The target was a 2Fe-2S ferredoxin from Pseudomonadota.

Target sequence: MTVRLRAHHLLCVLTYVGKGYSAAFIANYDGIAERLRRGEDILIVSGPDDICAPLLGEPEPHCLRESAAERDRLAARDVEQLLGRPIRVGASLSLDAATLASMRAAFSAGLTREACQGCEWAGLCTTVAINTYRDTRV

Starting minibinder sequence: SQENEIKELLKLLGDGKLEEFAKKAIELFKRMGPPRFFELAAKQLDSFSKEERERIKENAQKAAEEMLKKPPTQDVKIVLAVALFIIEYLEANQ

The predicted pose of the binder on its target:
Amino acid sequence: MTVRLRAHHLLCVLTYVGKGYSAAFIANYDGIAERLRRGEDILIVSGPDDICAPLLGEPEPHCLRESAAERDRLAARDVEQLLGRPIRVGASLSLDAATLASMRAAFSAGLTREACQGCEWAGLCTTVAINTYRDTRV
Amino acid sequence: SQENEIKELLKLLGDGKLEEFAKKAIELFKRMGPPRFFELAAKQLDSFSKEERERIKENAQKAAEEMLKKPPTQDVKIVLAVALFIIEYLEANQ
Repeated sequence: MTVRLRAHHLLCVLTYVGKGYSAAFIANYDGIAERLRRGEDILIVSGPDDICAPLLGEPEPHCLRESAAERDRLAARDVEQLLGRPIRVGASLSLDAATLASMRAAFSAGLTREACQGCEWAGLCTTVAINTYRDTRV
Repeated sequence: SQENEIKELLKLLGDGKLEEFAKKAIELFKRMGPPRFFELAAKQLDSFSKEERERIKENAQKAAEEMLKKPPTQDVKIVLAVALFIIEYLEANQ
């Protein structure tokens, strides 16, 4: 099985603590977080991904906004620089312990957060990072 | 060698030479790139004694605290990321 993630969700999963847009969104994200925690591979995709799925039934889904595509471009650039490997649609990776540790250190330091500008969750993500990623589900 | 350069960087931190540590960390991080830097940092941290690792961790905490007081330039972010990685690695690998 492979988790389909858009690039900026590589950053969001680092700080996921069971909060989100709705109960359905959270239930879906919890399932994805468990799959990632077990070491399932990630396939980088464009547009709405597995995390977005419950939002697609809503009027004006957040995941279809142009700002989400721009966040993907910024996140892909930042994470590619950090990991030294392509972060493009079709690329595959896994979040092993070493990768996760380096991504969290860089995120805490602000090296990978260009994509977070204007995100309504940015404050929560900062709080989680300050609290040393306590209670994260990935 | 790059391994020796990282070892000397960590010695600066263990000696409490925070400004020298920060300057050297920025230079090595940019030259080696992040994946190589973190790989070698982990390897070299394993080579220090328990007492040295405690000093390194304590001083990494001080370095992180100093960086958090500064405007978040790219260089400040680099030093902070390096310090936070060292702290987390040493806590996980006591």

All structures and binding effects described here come from prediction rather than measurement.

## Trial 1: Q44E

With Q44E, in helix 3 of the binder, computed binding went up relative to the starting design. Neither the glutamine nor the glutamate kept up a contact with the target, so the contacts did not explain the gain. The added negative charge may have acted indirectly, perhaps on the binder's own helix. This variant became the working design.

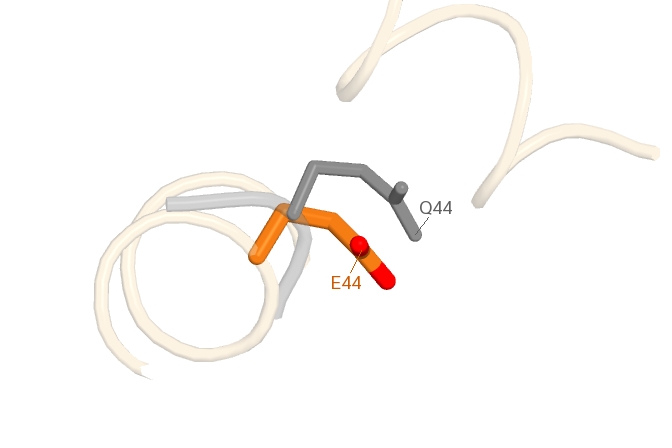
Q44E, with the old side chain in gray and the new in orange; target residues, blue in close-ups, are too distant to appear here. Each close-up shows one of several predicted models, with close polar atoms joined by dashes; the description keeps to bonds found in a majority of the models.

## Trial 2: I26T+E88L

The predicted effect of I26T+E88L was strongly positive. Binder position 26, in helix 2, had no lasting contact with the target before or after. In helix 5, E88 had none either, but L88 settled against target A101, R104, A105 and Y133. Leucine suits such a surface, where alanine methyl groups, an aromatic ring and the hydrocarbon part of an arginine can all offer nonpolar contact.

Elsewhere, binder F38 gained target L82 and binder L84 gained target A105, while binder K77 lost target G110. The new leucine was the likelier source of the improvement, although neither mutation was tested alone. Both were carried forward.

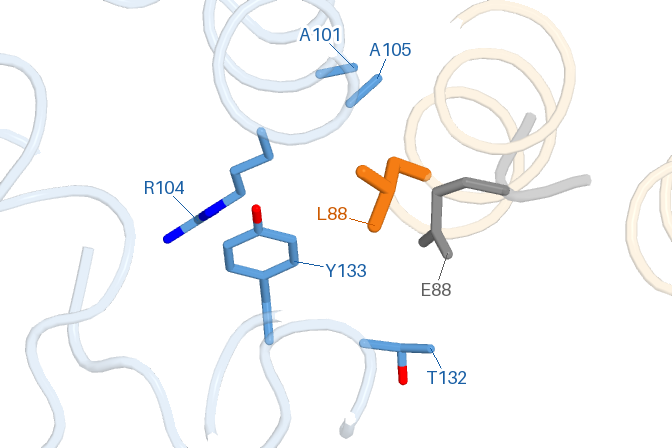
E88L beside target A101, R104, A105, T132 and Y133.

## Trial 3: P34R

P34R, in binder helix 3, was computed to be highly unfavorable. The proline had rested on target L82, and the arginine kept that contact while also reaching target L111. Touching more of the target was therefore no guarantee of improvement. A charged, flexible side chain may have been a poor partner for these leucines, or the helix may have depended on proline's rigidity. The working design kept P34.

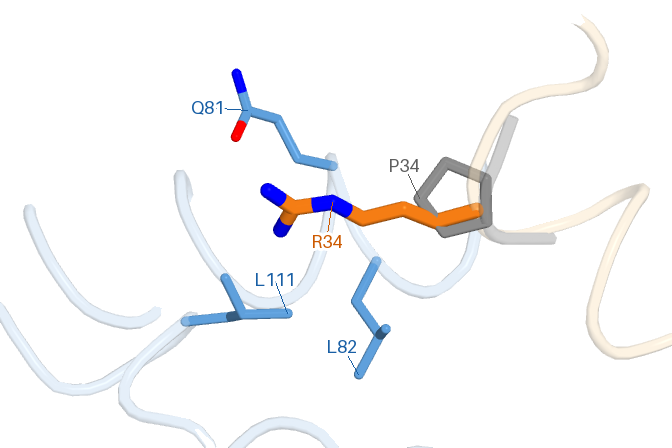
P34R with target Q81, L82 and L111.

## Trial 4: P35N+A92L

Computed binding went down with P35N+A92L. Binder P35, in helix 3, had lain against target L82, L83 and G84. The asparagine stayed against L83 and G84, and its backbone formed a hydrogen bond with the backbone of L82. In helix 5, binder L92 made fuller contact with target A97, which the alanine had only grazed.

These contacts looked reasonable and gave no clear reason for the decline, which could have come from either mutation. Neither was kept.

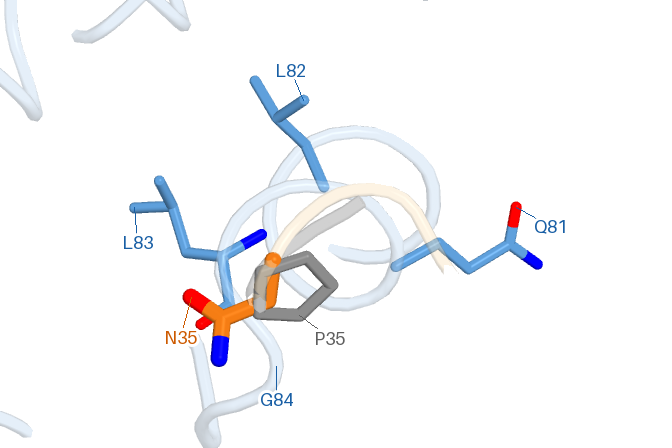
P35N next to target Q81, L82, L83 and G84.

## Trial 5: F38S+N93V

F38S+N93V left computed binding about where it was. The ring of binder F38, in helix 3, had contacted target L82 and S102, whereas the small serine only brushed S102. Binder position 93, in helix 5, skimmed target A97 as either asparagine or valine.

Losing an aromatic contact with so little consequence suggested that F38 contributed less than its size implied, although compensation by the valine could not be excluded. The working design was unchanged.

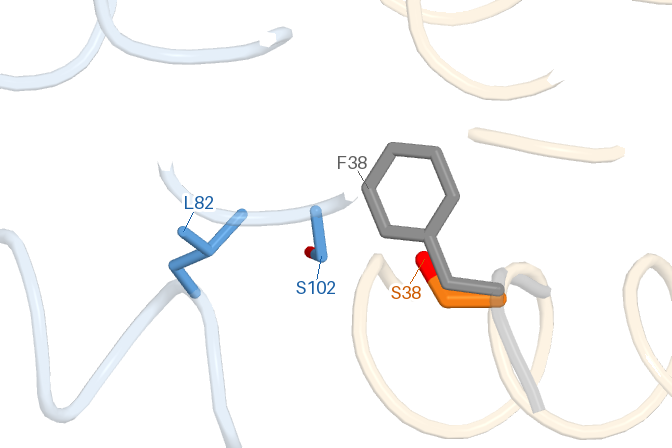
F38S with target L82 and S102.

## Trial 6: L80K+L88D

The helix 5 pair L80K+L88D had a strongly negative predicted effect. Binder K80 still lay against target A109, as the leucine had, but D88 held none of the contacts that L88 had made with target A101, R104, A105 and Y133. Other contacts loosened too: binder P35, F38 and Y89 lost target G84, L82 and A98, respectively, though binder K77 regained target G110.

Aspartate is short and costly to remove from water, which probably made it a poor fit for this largely nonpolar patch, even with target R104 nearby. The lysine may have shared in the loss, and both mutations were dropped.

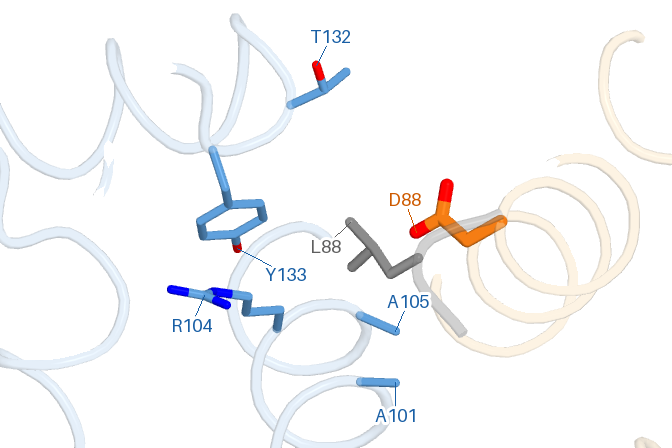
L88D and target A101, R104, A105, T132 and Y133.

## Trial 7: L80I+L88I

At the same positions, L80I+L88I was computed to be unfavorable. Binder I80 retained target A109, I88 retained target A101, R104, A105 and Y133, and binder Y89 even added target A101, so lost partners did not account for the result.

Isoleucine is as large as leucine but branches closer to the backbone, which alters its shape and makes it less suited to a helix. Either property could have mattered, at either position. Both leucines stayed in the working design.

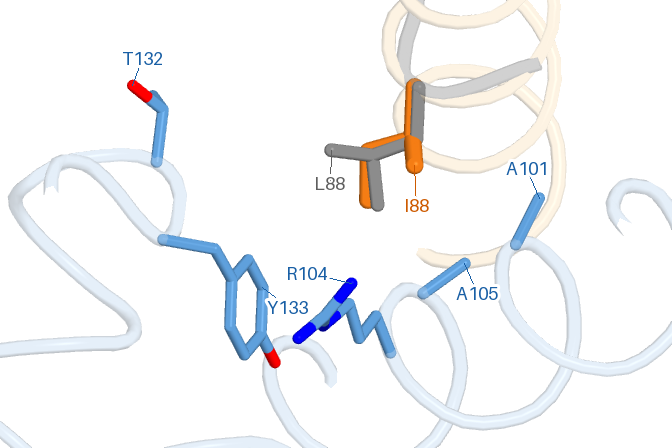
L88I among target A101, R104, A105, T132 and Y133.

## Trial 8: Q74N+Y89R

With Q74N+Y89R, both in binder helix 5, computed binding went down sharply. N74 picked up a glancing contact with target L111, where the glutamine had made no consistent one. Binder Y89 had covered target A97 and A98, but the arginine only just reached A98, and neighboring binder L88 lost target A101.

Exchanging a broad ring for a charged, mobile chain plausibly left these alanines poorly covered, although the paired change did not isolate that effect. The variant was set aside.

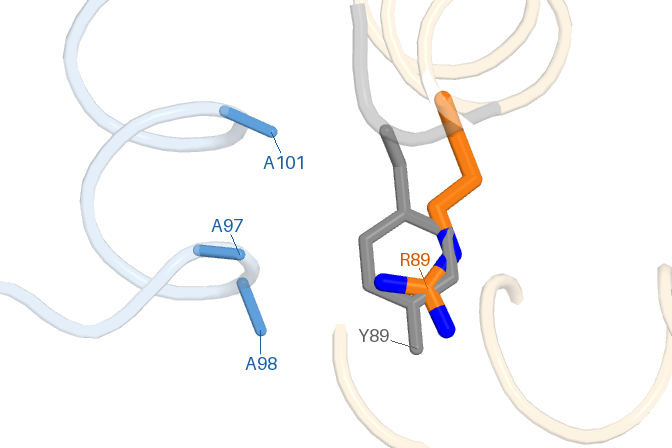
Y89R near target A97, A98 and A101.

## Trial 9: E51K

The predicted effect of E51K was essentially neutral. This position in binder helix 4 made no sustained contact with the target as glutamate or as lysine, consistent with its tolerating a full reversal of charge. The working design retained E51.

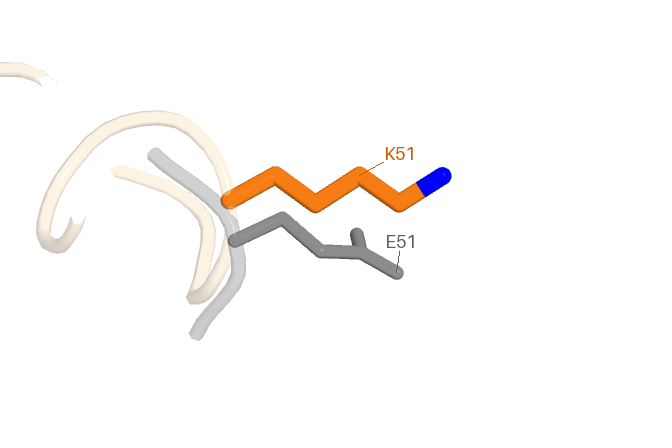
E51K, with no target residue near enough to be drawn.

## Trial 10: Y89T

Y89T was computed to be unfavorable. In place of the tyrosine's contacts with target A97 and A98, the threonine managed only a light touch on target A101. Binder L88 again lost A101, while binder K77 picked up target G110.

This single mutation showed that position 89 mattered in its own right. Threonine was probably too short and polar to cover the alanine surface, and it was not adopted.

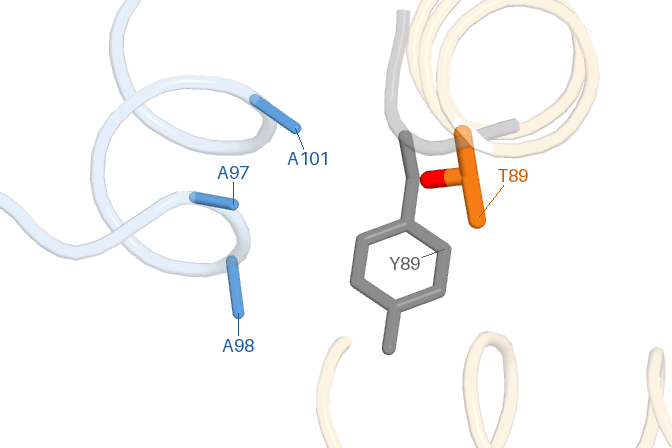
Y89T alongside target A97, A98 and A101.

## Trial 11: P34N+N93G

P34N+N93G sent computed binding down by a large margin. Binder N34 remained against target L82 and added a hydrogen bond to its backbone, while G93 gave up the marginal contact that N93 had made with target A97.

A new hydrogen bond need not be a net gain, because both partners must first give up bonds to water. Together with P34R, this result pointed to a role for the proline's constrained shape, but glycine could also have weakened the end of helix 5. Neither mutation was carried forward.

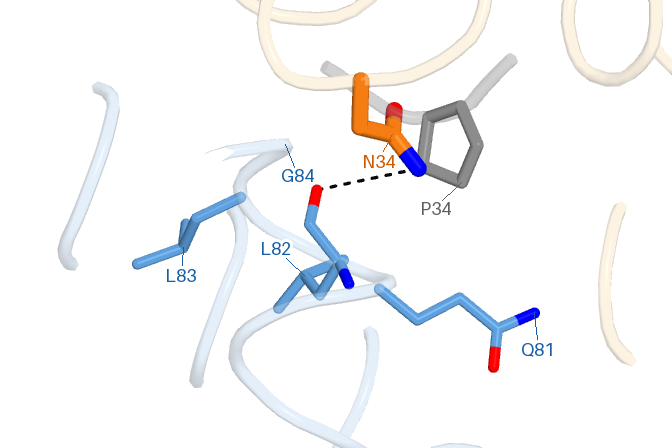
P34N with target Q81, L82, L83 and G84.

## Trial 12: P35I

For P35I, the predicted effect was strongly negative. The isoleucine kept the proline's contacts with target L83 and G84 but lost the one with target L82. Hydrophobicity alone was evidently insufficient here. A bulky, branched side chain may have kept binder helix 3 from seating properly against this stretch of the target. The working design stayed as it was.

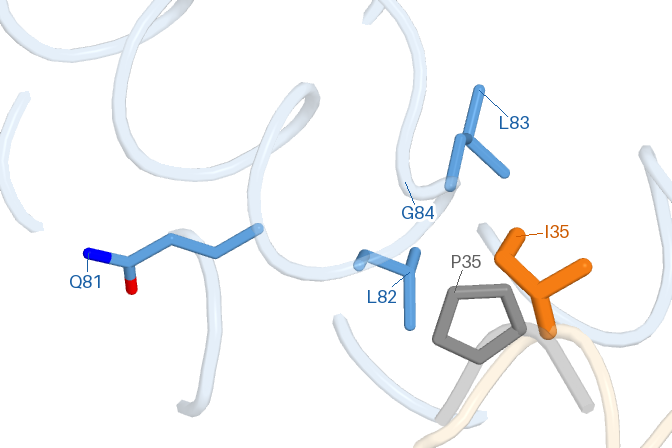
P35I beside target Q81, L82, L83 and G84.

## Trial 13: P35E

Computed binding went down steeply with P35E. Like the earlier asparagine, the glutamate lay against target L83 and G84 and exchanged the proline's packing on target L82 for a hydrogen bond between the backbones.

Whatever that bond offered may have been outweighed by placing a long, charged side chain beside nonpolar residues. Asparagine, isoleucine and glutamate differ widely in chemistry, so limited room was a plausible common explanation. The mutation was discarded.

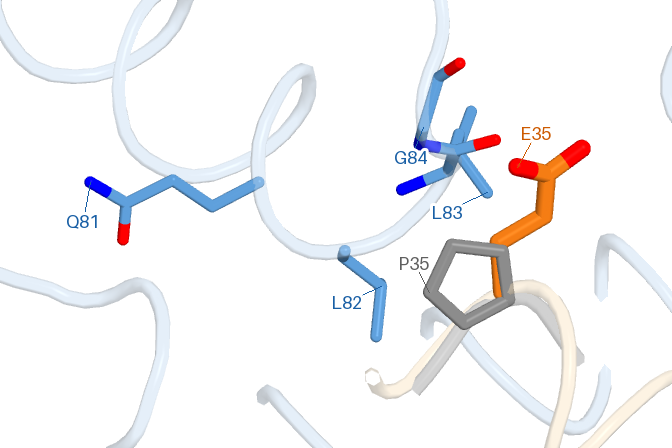
P35E and target Q81, L82, L83 and G84.

## Trial 14: Y89I

Y89I made no appreciable difference to computed binding. The isoleucine sat on target A98 and A101, where the tyrosine had sat on A97 and A98, and binder L88 lost target Y133.

Unlike arginine and threonine, isoleucine maintained solid contact with the alanine patch. This suggested that position 89 needed enough nonpolar surface more than it needed an aromatic ring. The working design kept Y89.

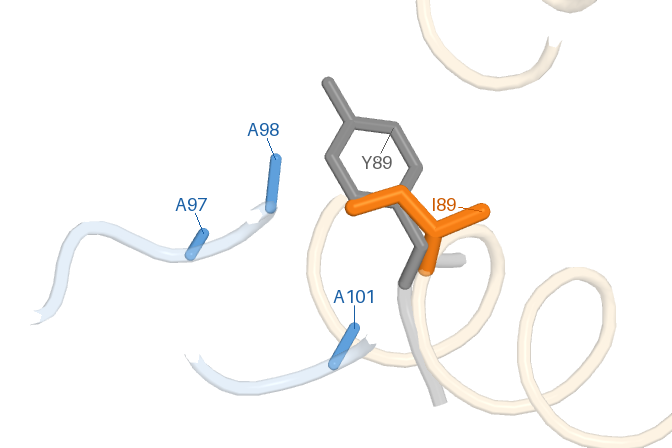
Y89I with target A97, A98 and A101.

## Trial 15: K77I

K77I, in binder helix 5, was computed to be roughly neutral. Both side chains leaned on target L111. Lysine can make such a contact through its hydrocarbon stem, so isoleucine probably supplied something similar, and the positive charge appeared dispensable. K77 remained in place.

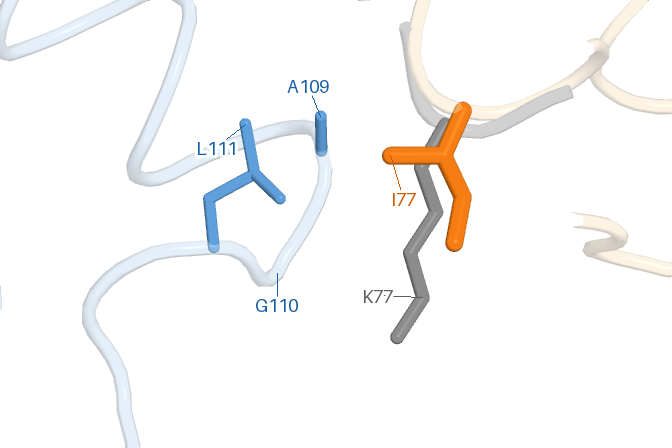
K77I near target A109, G110 and L111.

## Trial 16: F85E

F85E had a strongly negative predicted effect. Binder F85, in helix 5, had nestled against target A98, A101 and S102. The glutamate variant could not be placed reliably on the target, so its contacts were unknown.

A reasonable inference was that the ring filled a central part of the interface, where a carboxylate would remove nonpolar packing and be costly to bury. The phenylalanine was retained.

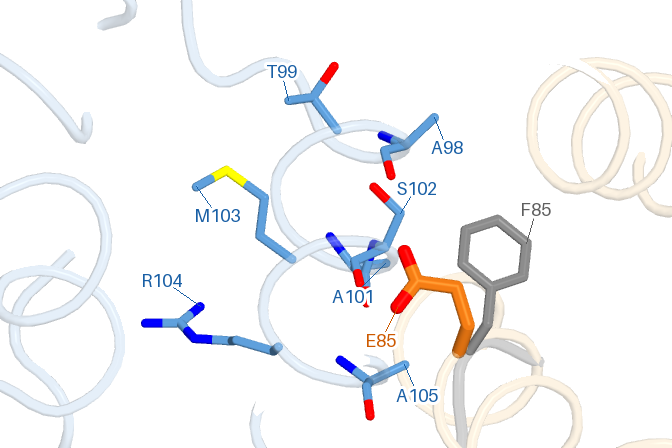
F85E, with the variant laid onto the earlier design's pose, beside target residues including A98, A101, S102 and A105.

## Trial 17: P35G

With P35G, computed binding went up. The proline's packing against target L82, L83 and G84 gave way to a hydrogen bond between the backbones of binder G35 and target L82.

Asparagine and glutamate had formed this kind of bond in variants that fared worse, so the bond alone could not explain the gain. Glycine, having no side chain, may have allowed the backbones to approach without crowding or burying a polar side chain. The mutation joined the working design.

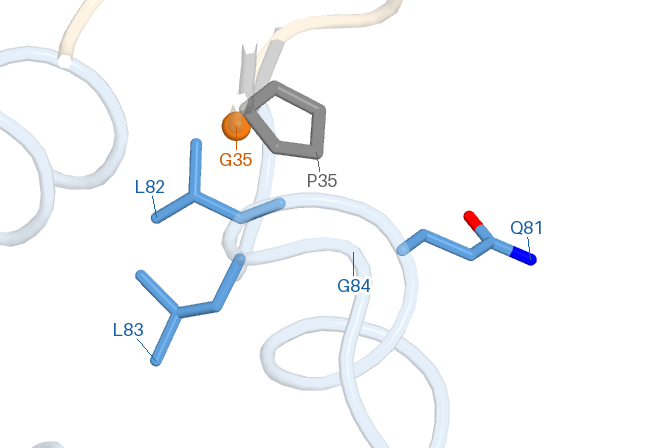
P35G next to target Q81, L82, L83 and G84.

## The final design and what the target favors

The best design overall carried I26T+P35G+Q44E+E88L, and its computed binding was far above that of the starting design.

Final sequence: SQENEIKELLKLLGDGKLEEFAKKATELFKRMGPGRFFELAAKELDSFSKEERERIKENAQKAAEEMLKKPPTQDVKIVLAVALFIILYLEANQ

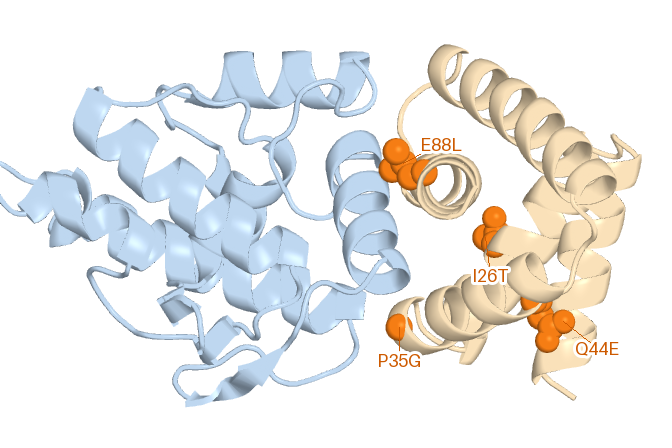
The whole final complex, with the target in pale blue, the binder in pale orange and the side chains that differ from the start as orange spheres.

The predictions favor a largely nonpolar face on binder helix 5, laid over the target's alanine-rich surface from A97 to A109. Its key residues appear to be phenylalanine at 85, leucine at 88 and a substantial hydrophobic side chain, tyrosine or isoleucine, at 89. Binder L84 extends this face to target A105 and S108, and binder L80 to target A109, while either lysine or isoleucine at 77 serves against target L111. On binder helix 3, the predictions prefer proline at 34 and glycine at 35, both meeting target L82, whereas F38 seems less essential. They also favor glutamate at binder position 44, for reasons the contacts leave open.

The same predictions argue against charged residues at binder positions 85, 88 and 89, threonine at 89, replacing P34, larger side chains at 35, and exchanging both L80 and L88 for isoleucine. The evidence on position 88 and on charge at 89 is less certain, because it came only from paired mutations.